The starting design is a nanobody set against a largely helical face of its target, a hemerythrin from Bacteroidota.

Target sequence: MIQQNFKPLKKKKMDKDLIVWSEGYSVHIPEIDEQHKKLISLINRLYNAYLNKKHQSEISQIIKEIKEYAFYHFSTEEKLFEKHNYAEKKEHIEIHNGFIDEINQLVKTHESSSLVLTMKTMTFLQRWLTNHILKEDKKYVGKI

Starting nanobody: EVQLVESGGGLVQAGGSLRLSCVASGITFDLFSMAWYRQPPGNERDWVATISDDSTTYADSVKGRFTVSRDNAKNTLYLQMNSLEPEDTATYYCWDRLNSIWGQGTLVTVSS

Computed backbone of the complex, before any changes:
Amino acid sequence: MIQQNFKPLKKKKMDKDLIVWSEGYSVHIPEIDEQHKKLISLINRLYNAYLNKKHQSEISQIIKEIKEYAFYHFSTEEKLFEKHNYAEKKEHIEIHNGFIDEINQLVKTHESSSLVLTMKTMTFLQRWLTNHILKEDKKYVGKI
Amino acid sequence: EVQLVESGGGLVQAGGSLRLSCVASGITFDLFSMAWYRQPPGNERDWVATISDDSTTYADSVKGRFTVSRDNAKNTLYLQMNSLEPEDTATYYCWDRLNSIWGQGTLVTVSS
């Protein structure tokens, strides 16, 4: 019997949201909006792991989940671009491929134990996702 | 580790056809999400086509002329290029999107 004195509900460590969903992010496609929310939640989870100095193996796993889910999400959008002959599909796919390349470098470097997760990395992820949704994804509203 | 080797490039006259191959090796290779890029002389790499799961997507400049296919039993990705134009002259690369692995490239030269 271990945990006694009843961990009071003292300060629920409020998970800190690096990115907060708002309806301004919506592209009015429920499947895409849910995928955007999931990406946001994964980035927020990485941010909290960073703030709480979680073990490198846990951080690596979250980064891999972000990579895999981003790839899944991009594939969903790219299928819609082809189905609807979206005029800006080339530019959009190249932006996706650029992010995939960046996140792959992050995974590779972190697995070699040569990368310490930094606030610069968290800011990159924050800015990339929010700008991508609010600028690039908004361009396809009403067109796919 | 996955390694990608392209082949099938060469010199072809305008209007001709070539089929490029990209052979993958590795113990857990899956051609699930792959792309073709090309780099014209003196220019940056330019996206050509993506194959992902059960769908393909093409740059507008090659749509209708180029076809991506794969043979998972042979761990091979193909690019069938028809109605070639001099503007298609480039080094062609395959890219494993999931693992961010590039091949070494194969040169295609289209003469008029």

Residues are numbered sequentially along each chain, not by an antibody scheme. The nanobody's CDR1 loop rests on the target's Phe71, CDR2 runs along the target from Ser75 to Lys89, and CDR3 reaches its Lys67, Glu78, Asn97, Asp101 and Asn104. The binder's framework also takes part, with Trp47 lying against the target's Lys90 and Ile93 and charged side chains forming salt bridges. All structures and changes in binding described here are computed, and none has been measured.

Each trial alters the baseline, the best design so far. The first pairs the swaps S33D and S52I. The binder's Ser33, in CDR1, lies against the target's Phe71, while Ser52, in CDR2, hydrogen-bonds to the target's Ser75. Predicted affinity after the pair stands below that of the baseline, and neither swap is kept. The variant has no reliable pose. A carboxylate may be poorly placed beside an aromatic ring, or isoleucine may be too bulky, but the effects cannot be separated.

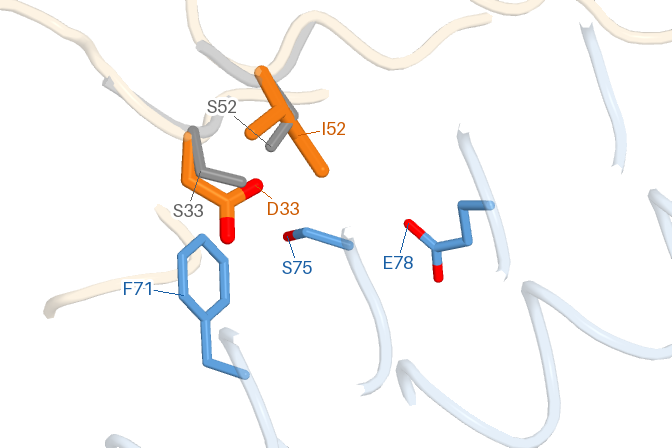
S33D and S52I laid onto the earlier pose near target Phe71, Ser75 and Glu78, with old side chains gray, new ones orange and target residues blue. Dashes in these pictures mark polar contacts in a single prediction; a bond that most other predictions lack is treated as absent in the text.

The second trial, S55L, replaces a CDR2 serine that rests on the target's Lys79. The binder is predicted to be looser than the baseline, so serine stays. No dependable placement emerges, though leucine plausibly suits this polar patch poorly because its side chain cannot form hydrogen bonds.

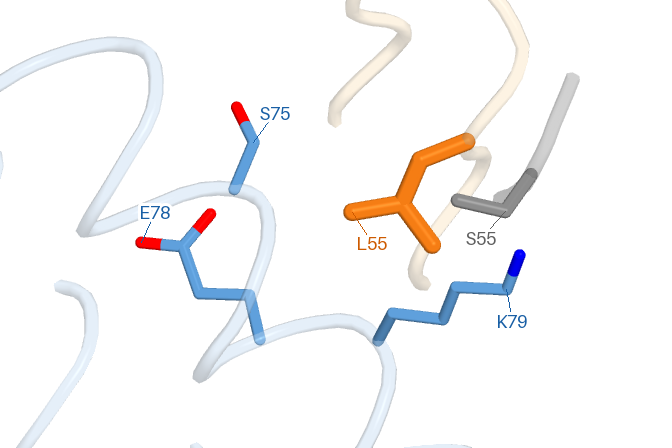
S55L beside target Ser75, Glu78 and Lys79.

Next come Y58E and R97L together. The binder's Tyr58, in CDR2, hydrogen-bonds through its backbone to the target's Lys89. Arg97, in CDR3, forms a salt bridge with the target's Glu78 and a hydrogen bond with its Asn97. In the model, the pair seems unfavorable to binding, and it is dropped. The new contacts are uncertain. Leucine cannot supply arginine's polar interactions, which is a likely cost, although the new glutamate may contribute.

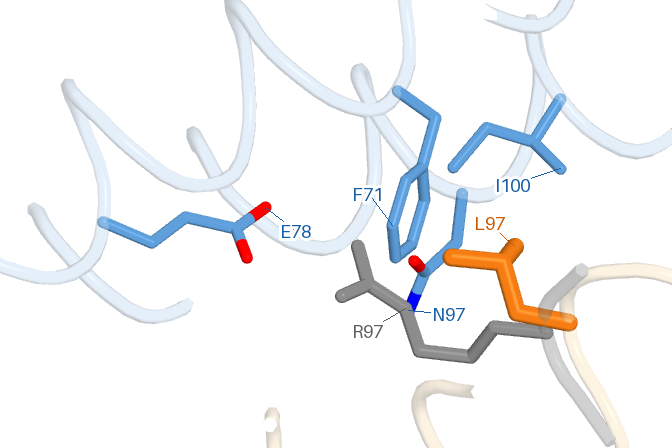
R97L laid onto the earlier pose among target Phe71, Glu78, Asn97 and Ile100.

S52G removes the CDR2 hydroxyl that bonds to the target's Ser75. Computed affinity stands about level with the baseline, which is retained. Gly52 makes no lasting contact, while the binder's Arg97 now touches the target's Phe71. The serine's hydrogen bond appears dispensable, or its loss is offset by that new packing.

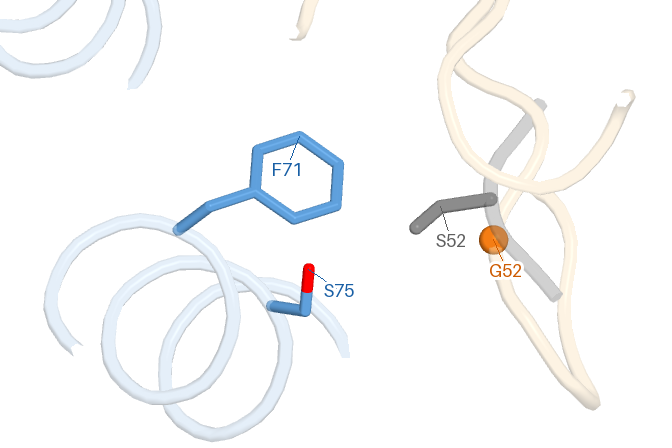
S52G near target Phe71 and Ser75.

T57H puts an imidazole ring in place of a CDR2 threonine that sits against the target's Glu82. This binder is expected to hold less tightly than the baseline and is set aside. Its pose is unresolved, but the ring may need more room than the compact threonine occupies.

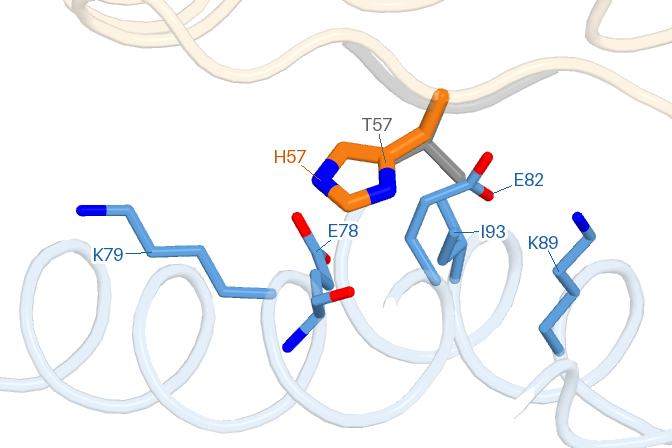
T57H laid onto the earlier pose near target Glu78, Lys79, Glu82, Lys89 and Ile93.

Y58M exchanges the CDR2 tyrosine whose backbone bonds to the target's Lys89. The swap seems of little consequence for predicted binding and is not adopted. Met58 preserves the bond, and the binder's Trp95 gains contact with the target's Asp101. A main-chain interaction can survive a change of side chain, which probably explains why the aromatic ring is not missed.

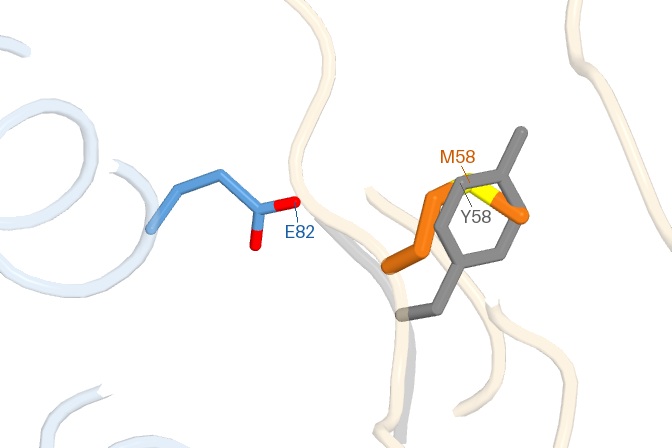
Y58M beside target Glu82.

The seventh trial combines S33V and S100N. The binder's Ser33 touches the target's Phe71, and Ser100, in CDR3, hydrogen-bonds to the target's Asp101 while resting on its Asn104. Modelled affinity falls below the baseline, so both serines remain. The variant cannot be placed with confidence. Each swap enlarges a small side chain at the interface, and crowding at either site could be responsible.

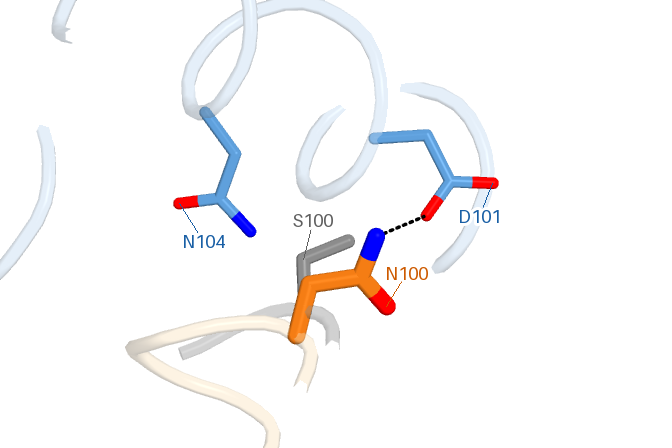
S100N near target Asp101 and Asn104.

R97I changes only the CDR3 arginine that pairs with the target's Glu78 and bonds to its Asn97. The prediction is a looser binder, and arginine is retained. There is no trustworthy pose to inspect. With the position now tested alone, however, the likely lesson is that a shorter hydrocarbon cannot replace arginine's reach, charge and hydrogen bonding, which also fits the trial containing R97L.

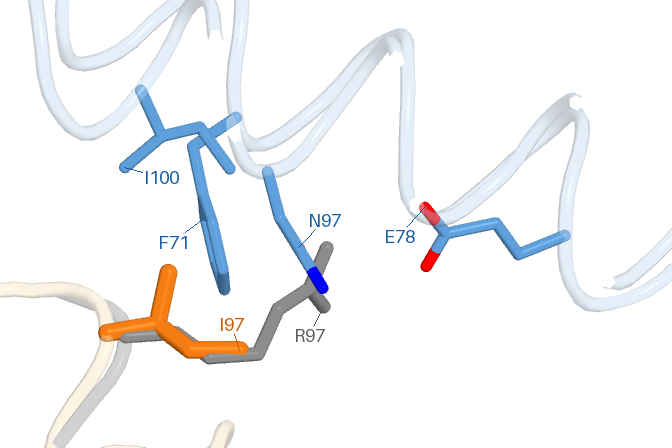
R97I laid onto the earlier pose among target Phe71, Glu78, Asn97 and Ile100.

L98S alters the neighboring CDR3 leucine, which lies against the target's Lys67 and also bonds to it through the backbone. Placed in the baseline, the swap seems favorable to predicted binding, and it is carried forward. Ser98 keeps the backbone bond but gives up the packing, and the binder's Arg97 settles against the target's Ile100. Elsewhere, the binder's Phe32 loses contact with the target's Phe71, and Ser52 of the binder no longer bonds to the target's Ser75. A small polar residue may let CDR3 seat more comfortably, though these mixed changes do not clearly explain the gain.

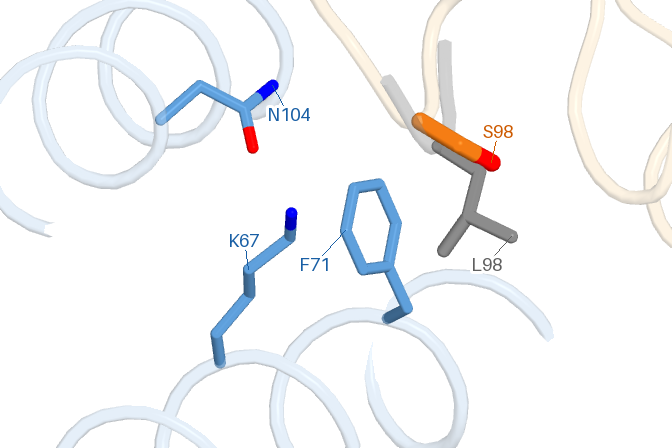
L98S near target Lys67, Phe71 and Asn104.

On this new baseline, N99I replaces a CDR3 asparagine that only grazes the target's Asn104. Predicted affinity stands far below the baseline, and the swap is discarded. No convincing pose is found, and so faint a contact cannot account for so large a loss. Asparagine can adopt backbone shapes that β-branched isoleucine resists, so its role may be to shape the loop.

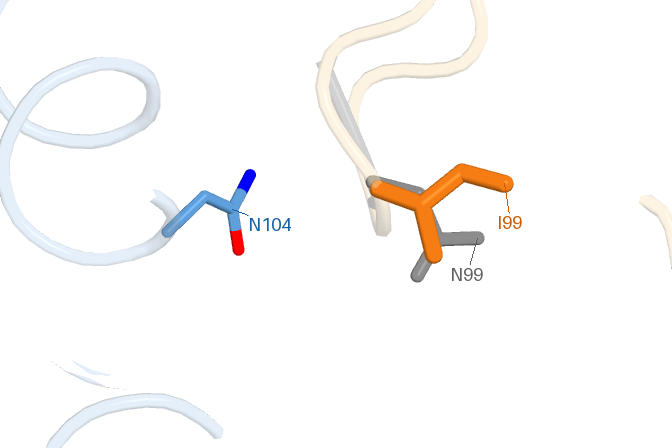
N99I laid onto the earlier pose beside target Asn104.

S55D introduces a negative charge where the binder's Ser55 meets the target's Lys79. The binder is computed to be roughly on par with the baseline, which stays unchanged. Asp55 keeps the packing and adds a salt bridge to that lysine. Surface ion pairs often repay little more than the cost of displacing water from their charges, and that may be the case here.

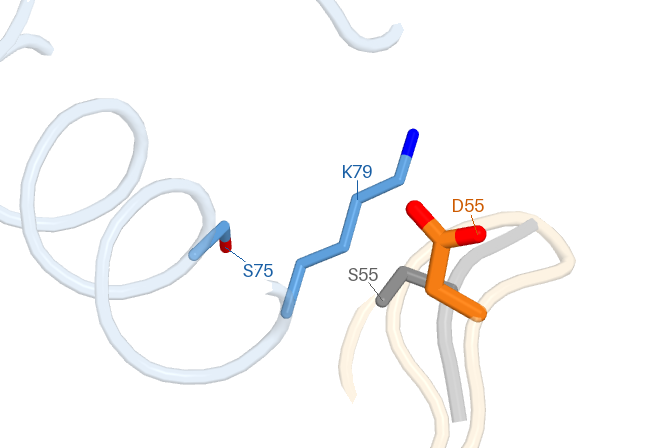
S55D near target Ser75 and Lys79.

T57R replaces the CDR2 threonine, which in the current baseline nestles against the target's Glu82, Lys89 and Ile93. In the model, the swap seems strongly unfavorable to binding, and threonine stays. Arg57 cannot be reliably located. Although it might in principle pair with the glutamate, this result and that of T57H suggest a site too confined for large side chains. Repulsion from the lysine may add to the penalty.

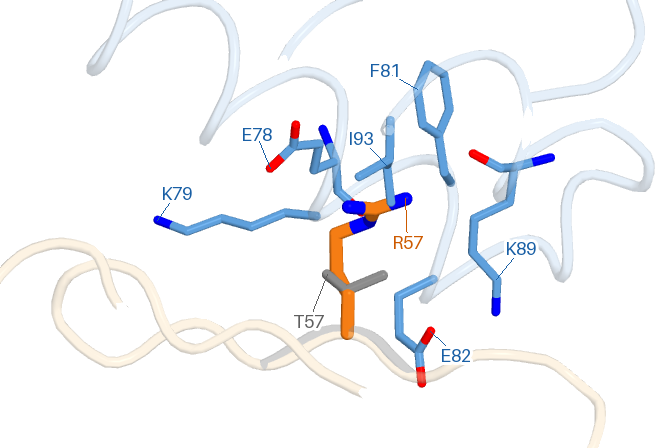
T57R laid onto the earlier pose among target Glu78, Lys79, Phe81, Glu82, Lys89 and Ile93.

S55E and Y58N are tried together in CDR2. Ser55 touches the target's Lys79, and the backbone of Tyr58 now bonds to the target's Glu82 as well as its Lys89. Expected affinity lies below the baseline, so the pair is left behind. Glu55 rests on the lysine without forming a salt bridge, and Asn58 keeps only the bond to Lys89. An unpaired charge or the lost backbone bond could each explain the decline.

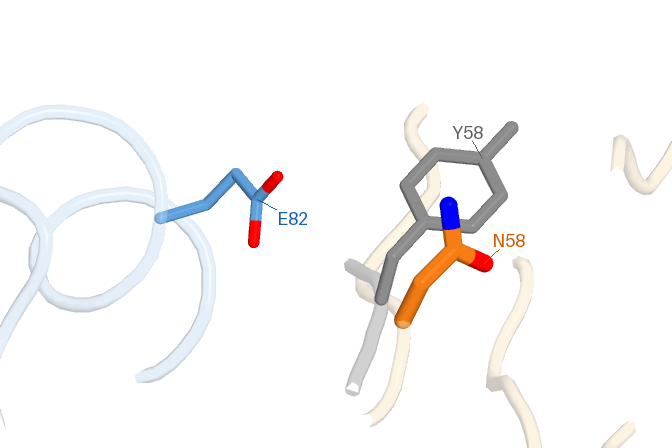
Y58N beside target Glu82.

The fourteenth trial joins F29D with S55H. Phe29, in CDR1, has no persistent contact with the target, while Ser55, in CDR2, lies on the target's Lys79. This binder is predicted to be tighter, and both swaps enter the baseline. Asp29 likewise makes no steady contact, but His55 packs against the target's Ser75 and Lys79 and hydrogen-bonds to that serine. The binder's Asp54 also reaches Lys79, while its Tyr58 loses the backbone bond to the target's Glu82. A ring that both fills space and forms hydrogen bonds plausibly suits this polar patch, but neither swap is tested alone, so the credit belongs to the pair.

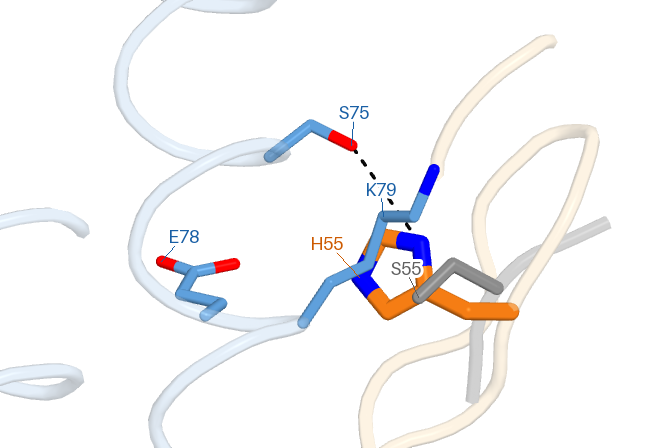
S55H among target Ser75, Glu78 and Lys79.

S98G and S100G strip two side chains from CDR3. At this stage the backbone of Ser98 bonds to the target's Lys67 and Asn104, and Ser100 bonds to the target's Asp101 and Asn104 while packing against the latter. The pair seems detrimental to computed binding, and the serines are kept. Gly98 retains only the Lys67 bond, and Gly100 merely brushes the target's Asn104 and Lys108. The binder's Leu31, His55 and Trp95 gain packing on the target's Phe71, Glu78 and Ile100, respectively. This apparently fails to make up for the lost hydrogen bonds and a possibly floppier loop.

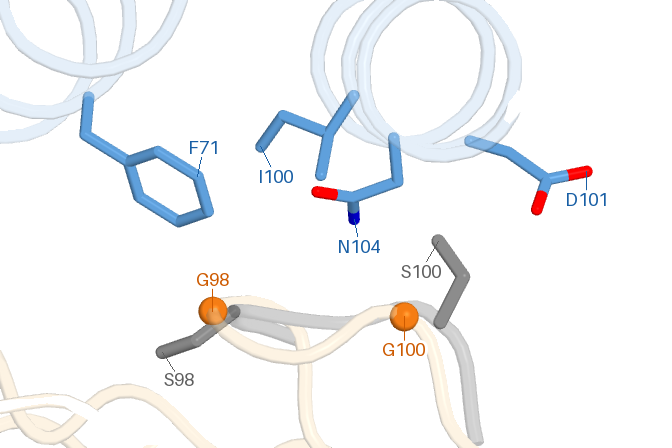
S98G and S100G with target Phe71, Ile100, Asp101 and Asn104.

T50L replaces a CDR2 threonine that makes only glancing contact with the target's Ile93. Predicted affinity stands above the baseline, and the swap is kept. Leu50 itself scarcely reaches the target's Glu78, but the binder's His55 now packs against that glutamate and hydrogen-bonds to it, while the binder's Thr57 loses contact with the target's Glu82. The benefit is probably indirect, with leucine adjusting how CDR2 sits.

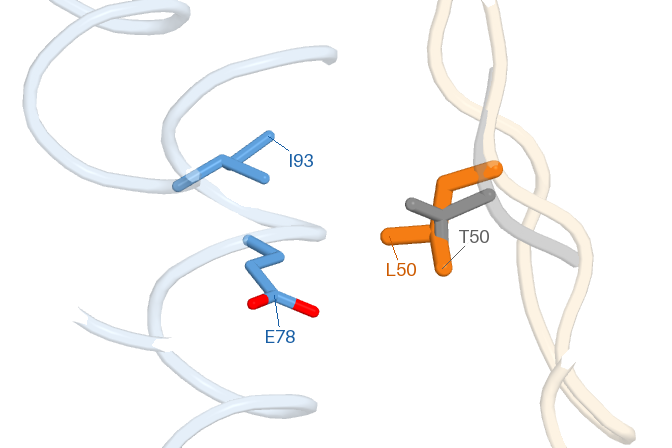
T50L near target Glu78 and Ile93.

The best design overall carries F29D, T50L, S55H and L98S. It is predicted to bind far better than the starting nanobody, and its interface is modelled with moderate confidence.

Final nanobody: EVQLVESGGGLVQAGGSLRLSCVASGITDDLFSMAWYRQPPGNERDWVALISDDHTTYADSVKGRFTVSRDNAKNTLYLQMNSLEPEDTATYYCWDRSNSIWGQGTLVTVSS

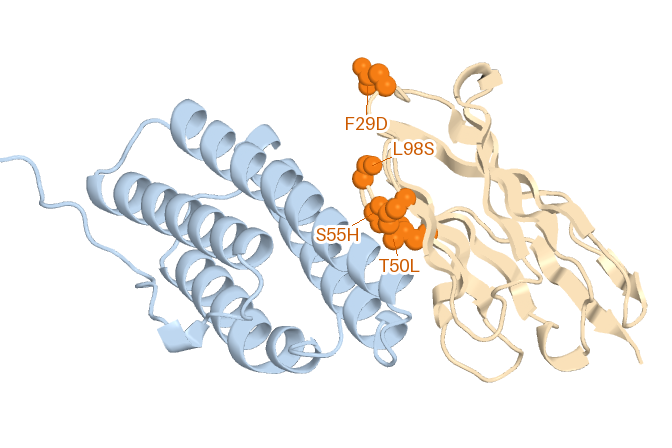
The whole final complex, with the target pale blue, the binder pale orange and the side chains that differ from the start as orange spheres.

Against this target, the predictions favor a binder that meets charged, polar helices with well-placed polar groups. In CDR3 they favor arginine at 97, which engages the target's Glu78 and Asn97 while lying against its Phe71 and Ile100. They also favor serines at 98 and 100, bonded to the target's Lys67, Asp101 and Asn104, with asparagine preserved between them. In CDR2 the preferred arrangement has Asp54 and His55 facing the target's Ser75, Glu78 and Lys79, leucine at 50 and a compact threonine at 57, although histidine's benefit is seen only alongside the binder's Asp29. Position 58 bonds through its backbone and accepts methionine as well as tyrosine.

The remaining contacts are less well tested. The binder's Phe32 and Ser33 cover the target's Phe71 in the final model, its Tyr37 and Trp95 meet the target's Asn97, and its Trp47 lies across the target's Lys90, Ile93 and Glu94. Framework residues Glu1, Asp46, Asp60 and Lys63 pair with the target's Lys108, Lys90, Lys89 and Glu82, respectively. The predictions argue against branched hydrocarbon side chains at binder positions 55, 97 and 99, large residues at 57, and glycines at 98 and 100 together. They also give no reason to assume that an added salt bridge will tighten binding by itself.